The target is a NIPSNAP domain-containing protein from Actinomycetota, possibly one domain of a longer chain. The site spans a helical surface and the neighbouring β-strands.

Target sequence: MLLEIRRYTIVTGKRDEFIAWFESDVLPVMEAAGMRIVGQFVSDDDPDAFFYLRSFADTDERGRQYAAVYGSDLWKTTLAPYALALETDARVEVVTPTAGSALR

The binder is a 119-residue nanobody, with this starting sequence: QVQLQESGGGLVQSGGSLRLSCAASRNISEDTPFGWYRQAPGNQRELVASIFAKDRTKYVDSVKGRFTISRDIAENTVYLQMNSLNPEDTAVYYCKGLIPSPDDPDIYWGKGTQVTVSS

Predicted starting complex, target first:
Amino acid sequence: MLLEIRRYTIVTGKRDEFIAWFESDVLPVMEAAGMRIVGQFVSDDDPDAFFYLRSFADTDERGRQYAAVYGSDLWKTTLAPYALALETDARVEVVTPTAGSALR
Amino acid sequence: QVQLQESGGGLVQSGGSLRLSCAASRNISEDTPFGWYRQAPGNQRELVASIFAKDRTKYVDSVKGRFTISRDIAENTVYLQMNSLNPEDTAVYYCKGLIPSPDDPDIYWGKGTQVTVSS
């Protein structure tokens, strides 16, 4: 299992709008491609920070599901323009569970 | 990792023109979203123009008809042609790319280029 820990900084004042769009328009596309979305979170300390976690079985599955989402016409023509406008920064950490991890 | 480098800024008189360039360190695709942003002193960075798949473009109202975003895939470069400049266009201009990749961060910014429009 690979887990992506994704942190986005959203344009100030737009985080609630972004979350509504993400959950309505982006999540269904990612899930239809087979992506497993573990959850979405907001920062308690940074009002502009949004997190979501997604997992993959291996790097081959991750590559295929990336191509299915980000190579789609829906992403390219409709979702990407909105993401470009509202996401001011992104930080991604790819992690692997330890032997004792409950999440696997 | 993708690096973005802006150039073409400078001092210009009101009514003049400038062409900004944003060179990418890796091949860009015709589907890669890019945007030009600007930041005047004391203000937040704002989106000015963007380009998407199939060369679709969007502009903020204050620059429509004066600014044109374009790209040259062979040169790995995104351009902003700025015509009929006025002093309110004075800002640092930044290039931004949205490049989702398993190996890299999704969002890249250039370091910016200063545009100053004198009255």
């Amino acid at each position: 299992m690979l887990l992506e820990i994704r942190r986005y900084t959203i344009v100030t004042g737009k985080r609630d709008e972004f979350i509504a769009w993400f959950e309505s328009d982006v999540l269904p596309v990612m899930e239809a491609a087979g992506m497993r979305i573990v959850g979405q979170f907001v920062s308690d300390d940074d009002p502009d920070a949004f997190f979501y976690l997604r997992s993959f079985a291996d790097t081959d599955e991750r590559g295929r599901q990336y191509a299915a989402v980000y190579g789609s016409d829906l992403w390219k023509t409709t979702l990407a323009p909105y993401a470009l406008a509202l996401e001011t920064d992104a930080r991604v950490e790819v992690v692997t569970p330890t032997a004792g991890s409950a999440l696997r | 990792q993708v690096q973005l480098q802006e150039s073409g800024g400078g001092l210009v008189q009101s009514g003049g023109s400038l062409r900004l360039s944003c060179a990418a360190s890796r091949n860009i695709s015709e589907d890669t979203p890019f945007g030009w942003y600007r930041q005047a002193p004391g203000n937040q960075r704002e989106l000015v123009a963007s380009i998407f798949a199939k060369d679709r473009t969007k502009y903020v109202d204050s620059v429509k008809g004066r600014f044109t975003i374009s790209r040259d895939i062979a040169e790995n470069t995104v351009y902003l042609q700025m015509n009929s400049l006025n002093p309110e266009d004075t800002a640092v201009y930044y290039c931004k790319g949205l490049i989702p990749s398993p190996d890299d961060p999704d969002i890249y910014w250039g370091k910016g280029t200063q545009v100053t429009v004198s009255s």

Residues are numbered sequentially along each chain, not by an antibody scheme. All structures and binding effects described here are computed, not measured.

At the start, the binder's CDR1 and CDR2 meet the target around K76, P81 and L84, while CDR3 reaches from target Y66 and Y70 to R6, Y8 and A90. Each variant is made from the incumbent, the best design so far, and compared with it.

## Variant P100Y

The P100Y variant, altered in CDR3, is predicted to be a better binder than the starting design. Proline packs against target Y70 alone, whereas tyrosine also reaches W75. Joining both aromatic residues probably outweighs the lost contact between binder L98 and target A80, and the closer approach of binder D106 to the like-charged target E87. The variant becomes the incumbent.

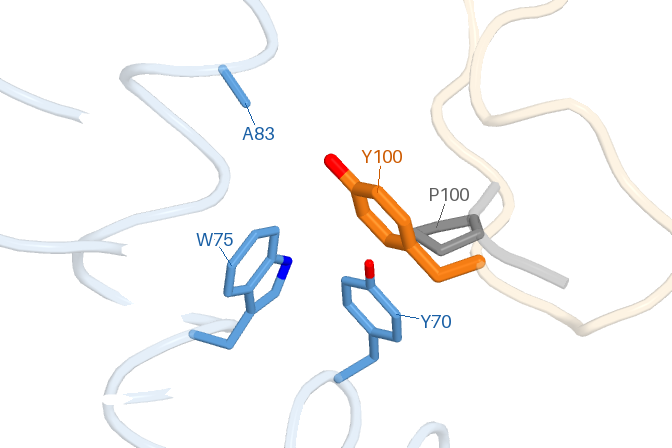
P100Y beside target Y70, W75 and A83, with the old side chain gray, the new one orange and target residues blue. Only one of the repeated predictions is pictured each time, with dashes for its possible hydrogen bonds; some don't hold up in repeat predictions, and the text doesn't count them.

## Variant S101I

With S101I in CDR3, predicted affinity rises. Both side chains only graze target Y66, so the effect may be indirect. Binder P102 trades a backbone hydrogen bond to target R62 for packing, binder D103 gains a salt bridge to that arginine, and binder I107 adds contact with target T88. The substitution is kept.

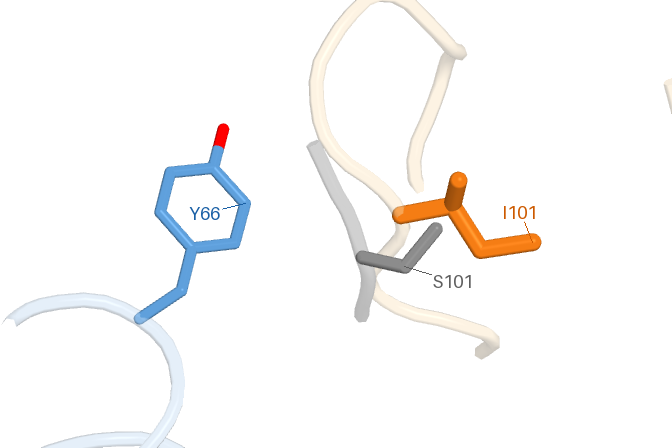
S101I beside target Y66.

## Variant Y100W

The binder bearing Y100W is predicted to engage the target less tightly than the incumbent does. Tryptophan retains target Y70 and W75 and adds A80, so lost contact is not the explanation. The larger ring system may fit this helical patch awkwardly. Tyrosine stays.

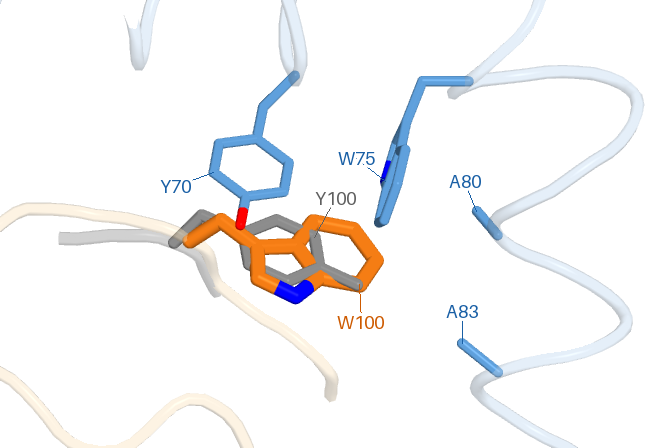
Y100W with target Y70, W75, A80 and A83.

## Variant D103Y

The D103Y variant, also in CDR3, looks like a far worse binder in the model. The salt bridge to target R62 gives way to packing against R62 and V94. Lost charge pairing may contribute, as may the difficulty of housing a bulky ring here. The variant is discarded.

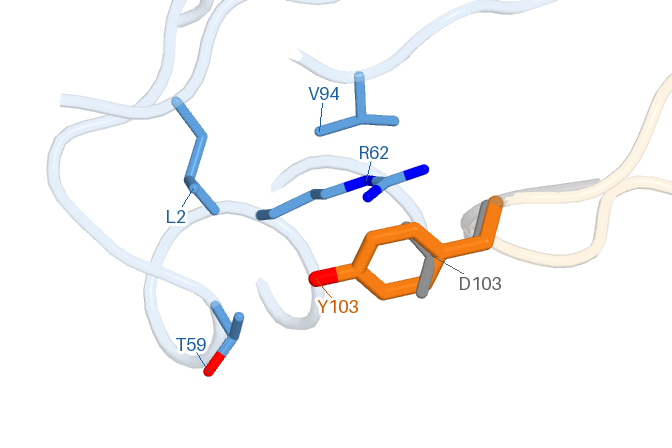
D103Y with target L2, T59, R62 and V94.

## Variant L98N, Y100E, P105V, I107Y

With L98N, Y100E, P105V and I107Y together in CDR3, predicted affinity falls sharply, and the binder cannot be placed reliably. In the incumbent, L98 packs against target A83 and L84, Y100 against Y70 and W75, P105 against A90, and I107 against E87 through A90. Polar groups on largely nonpolar patches are a plausible cause, but no single substitution can be blamed. None is kept.

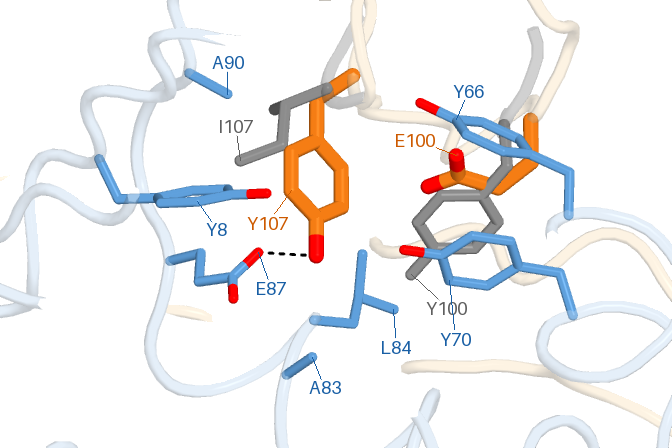
I107Y and Y100E with target Y8, Y66, Y70, A83, L84, E87 and A90.

## Variant D103G

The binder bearing D103G is predicted to engage the target more tightly. It gives up the salt bridge to target R62, but the glycine backbone hydrogen-bonds to target E4 and Y66. Binder D104 gains a backbone hydrogen bond to target R6, and binder I107 reaches target Y8.

Removing the side chain apparently lets the loop settle closer. Since the salt bridge is dispensable, bulk is the likelier fault in D103Y. This variant becomes the incumbent.

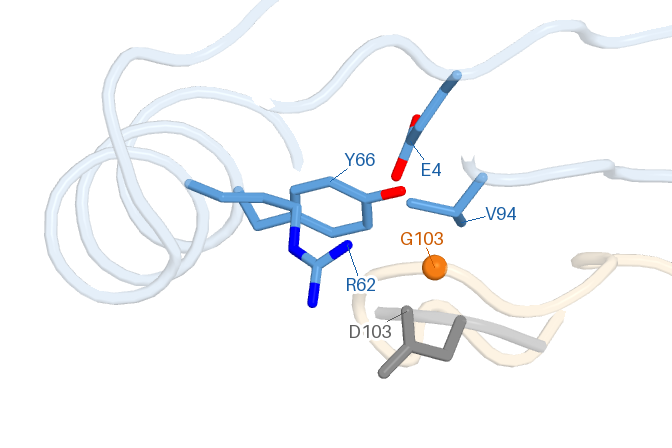
D103G with target E4, R62, Y66 and V94.

## Variant D104L

In the model, the D104L variant looks like neither a better nor a worse binder. This CDR3 residue hydrogen-bonds to target R6 through its backbone, which leucine does as readily as aspartate. The incumbent stands.

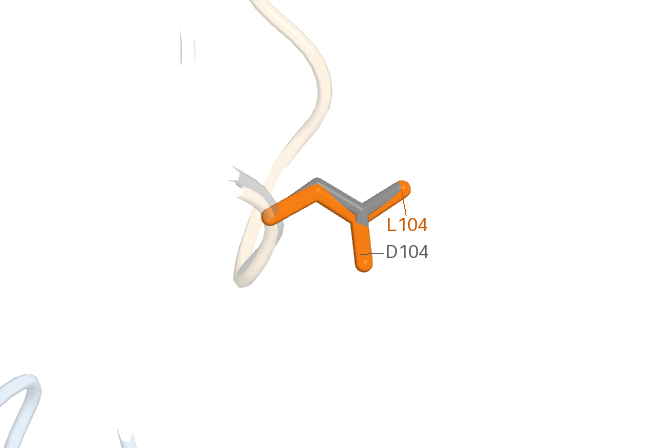
D104L, with no target residue close enough to be drawn.

## Variant I99Y

For I99Y in CDR3, computed affinity stays about level. Neither side chain makes lasting contact with the target, and a new contact between binder F52 and target A80 brings no evident benefit. Isoleucine stays.

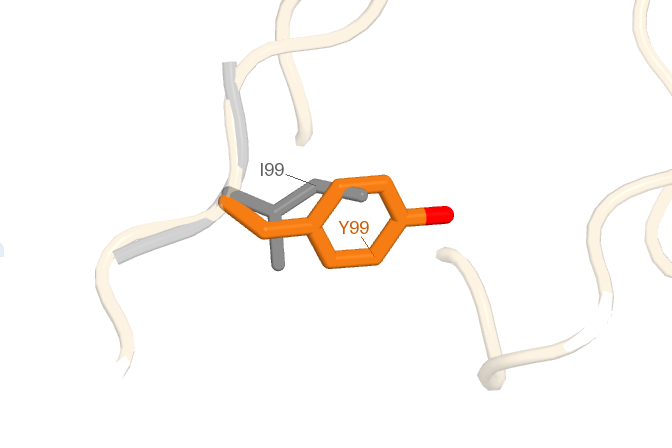
I99Y, with no target residue within drawing range.

## Variant K54G, D55N, Y100H, D104L

The binder bearing K54G, D55N, Y100H and D104L is predicted to engage the target more tightly. Positions 54 and 55, in CDR2, have no stable contact before or after. In CDR3, H100 preserves the packing against target Y70 and W75, along with a hydrogen bond to W75 that tyrosine also makes by this stage. L104 keeps the backbone bond to target R6.

Elsewhere, binder L98 shifts from target A83 to A80, binder Y37 loses its hydrogen bond to the target L84 backbone, and binder I107 leaves target Y8. These contacts do not explain the gain. D104L alone makes little difference, and the others are not isolated, so credit goes to the set. All four carry forward.

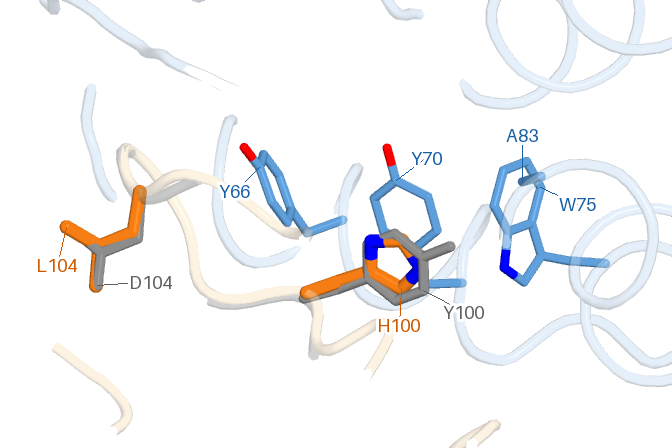
Y100H and D104L with target Y66, Y70, W75 and A83.

## Variant I101S

The I101S variant looks, by prediction, about as good a binder as the incumbent. Serine, like isoleucine, only brushes target Y66. The earlier benefit of isoleucine therefore seems to depend on the surrounding residues, several of which have since changed. I101 remains.

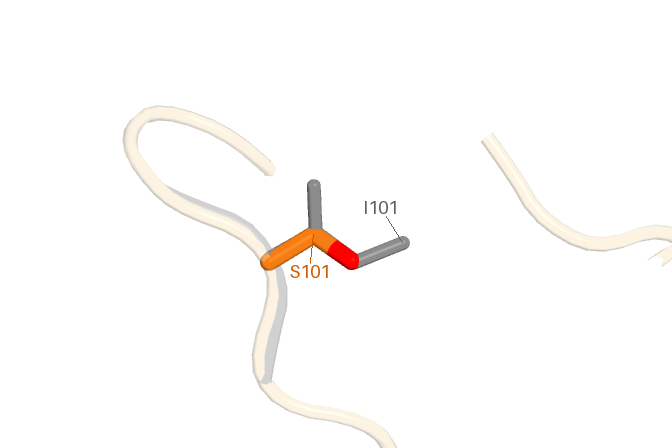
I101S, with no target residue near enough to show.

## Variant H100I

For H100I, predicted affinity is essentially unchanged. Isoleucine loses both the packing and the hydrogen bond with target W75, and lies against Y66 and Y70 instead. Binder L98 moves from target A80 back to A83, and binder F52 leaves target L84. An aliphatic side chain can apparently cover this aromatic patch in a different but comparable way. Histidine stays.

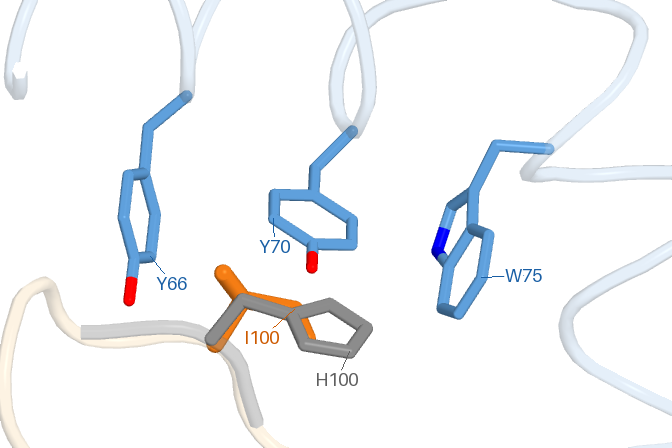
H100I with target Y66, Y70 and W75.

## Variant F34V

The binder bearing F34V in CDR1 is expected to engage the target about as tightly as the incumbent does. Either residue makes only glancing contact with target L84, so the smaller side chain gives up little at the interface. It is not adopted.

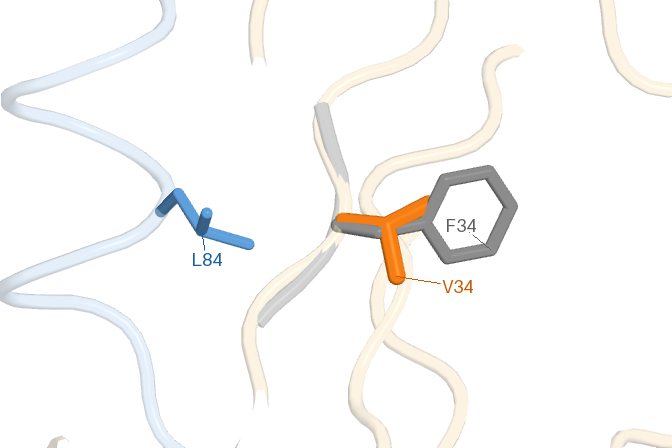
F34V beside target L84.

## Variant I107R

The I107R variant, in CDR3, looks like a far worse binder in the model. Arginine retains the packing against target E87, D89 and A90, adding a salt bridge to E87 and a hydrogen bond to the A83 backbone. Binder Y37 and R56 gain hydrogen bonds to the backbone of target L84 and K76 respectively, and binder D106 no longer crowds target E87. Binder H100, however, loses its hydrogen bond to target W75.

The contacts alone would suggest a gain. One possibility is that stripping water from the charged group costs more than its new bonds repay. Isoleucine stays.

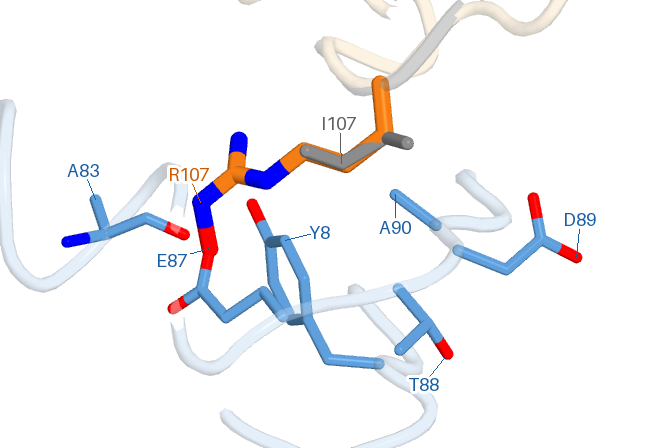
I107R with target Y8, A83, E87, T88, D89 and A90.

## Variant G97Q, P102D, G103I, P105I

With G97Q, P102D, G103I and P105I in CDR3, predicted affinity falls steeply, and no dependable binding arrangement emerges. In the incumbent, G97 skims target L84, P102 packs against R62 and Y66, G103 bonds to E4 and Y66, and P105 packs against A90 and V92. Replacing two glycines and two prolines probably reshapes the loop. Bulk at 103 is a suspect, given D103Y, but is not isolated here. The variant is discarded.

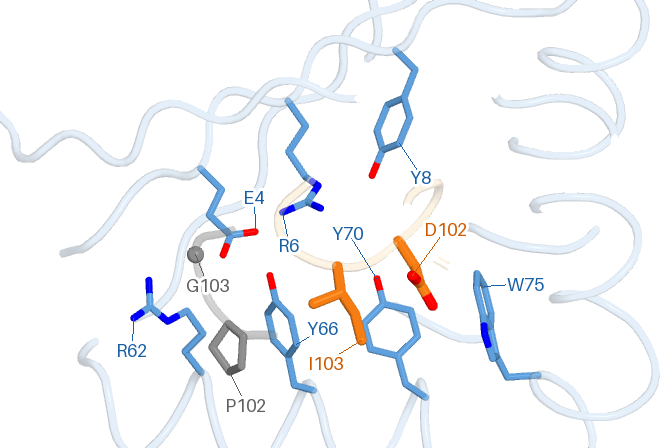
P102D and G103I, with the variant laid onto the earlier design's pose, beside target E4, R6, Y8, R62, Y66, Y70 and W75.

## Variant A53W

The binder bearing A53W in CDR2 is predicted to hold the target about as tightly as the incumbent does. Tryptophan extends alanine's contact with target K76 to T77, while binder F52 loses target L84. The two changes may cancel. Alanine stays.

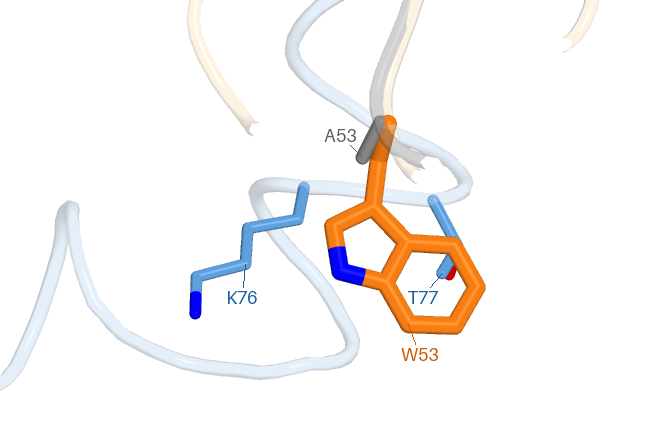
A53W with target K76 and T77.

## Variant I101L

The I101L variant looks neither better nor worse in the model. Leucine is as marginal a neighbour of target Y66 as isoleucine or serine, consistent with little direct role for this side chain. The incumbent stands.

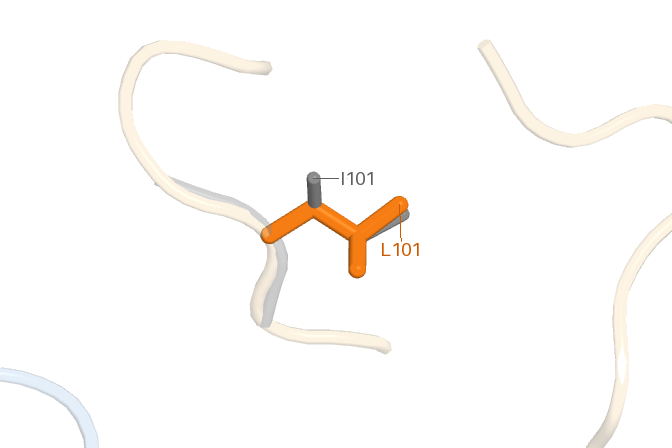
I101L, with no target residue close enough to appear.

## Variant G35L

For G35L in CDR1, computed affinity holds roughly level. Leucine packs against target L84, which glycine hardly reaches, but binder F52 loses its own contact there. One hydrophobic partner seems simply to replace another. Glycine stays.

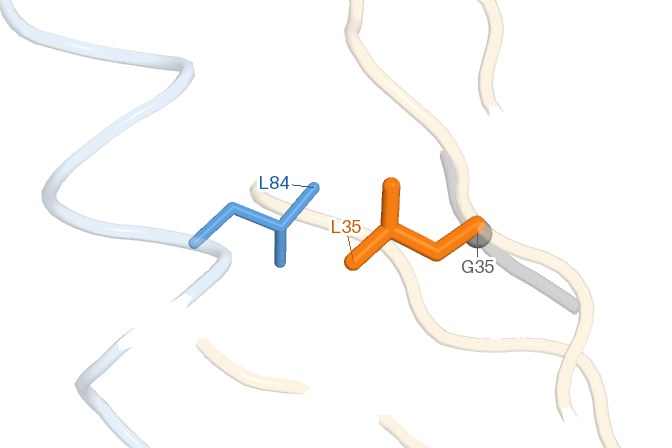
G35L beside target L84.

## Variant K96Q

The binder bearing K96Q, at the base of CDR3, is predicted to engage the target less tightly. Lysine hydrogen-bonds to the backbone of target L84 and E87. Glutamine still packs against L84 but keeps only the bond to E87, while binder Y37 takes up a bond to L84. A charged amine probably suits these backbone carbonyls at the helix end better than a neutral amide does. Lysine stays.

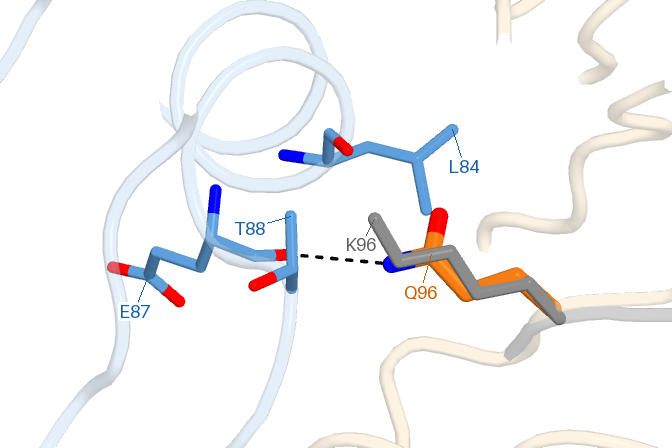
K96Q with target L84, E87 and T88.

## What the target favors

The best design overall carries K54G, D55N, P100H, S101I, D103G and D104L. It is predicted to bind far better than the starting design, with a confidently modelled interface.

Final sequence: QVQLQESGGGLVQSGGSLRLSCAASRNISEDTPFGWYRQAPGNQRELVASIFAGNRTKYVDSVKGRFTISRDIAENTVYLQMNSLNPEDTAVYYCKGLIHIPGLPDIYWGKGTQVTVSS

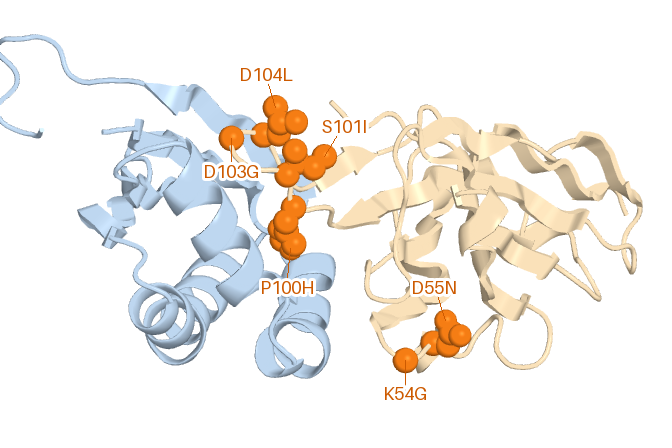
The final complex, with the target pale blue, the binder pale orange and side chains that differ from the start as orange spheres.

The predictions favor an interface carried mainly by the binder's CDR3. Position 96 prefers lysine to glutamine against the backbone of target L84 and E87. Position 100 suits tyrosine, histidine or isoleucine against the aromatic patch around target Y70. Position 103 favors glycine, with its backbone close to target E4 and Y66, and position 107 favors isoleucine over arginine against target E87, D89 and A90.

Other contacts persist without being tested singly. Binder P33, F52 and L98 pack around target L84, while P102 and P105 provide further packing. Binder D31 and D106 pair with target K76 and R6 respectively, and framework W109 bonds to the target T88 backbone. Binder positions 34, 35, 53, 99, 101 and 104 tolerate the alternatives tried.

The predictions argue against tryptophan at binder position 100, bulk at 103, arginine at 107, and replacing several of CDR3's packing or loop-shaping residues at once. At this site they appear to reward a close-fitting loop more than larger side chains or extra salt bridges.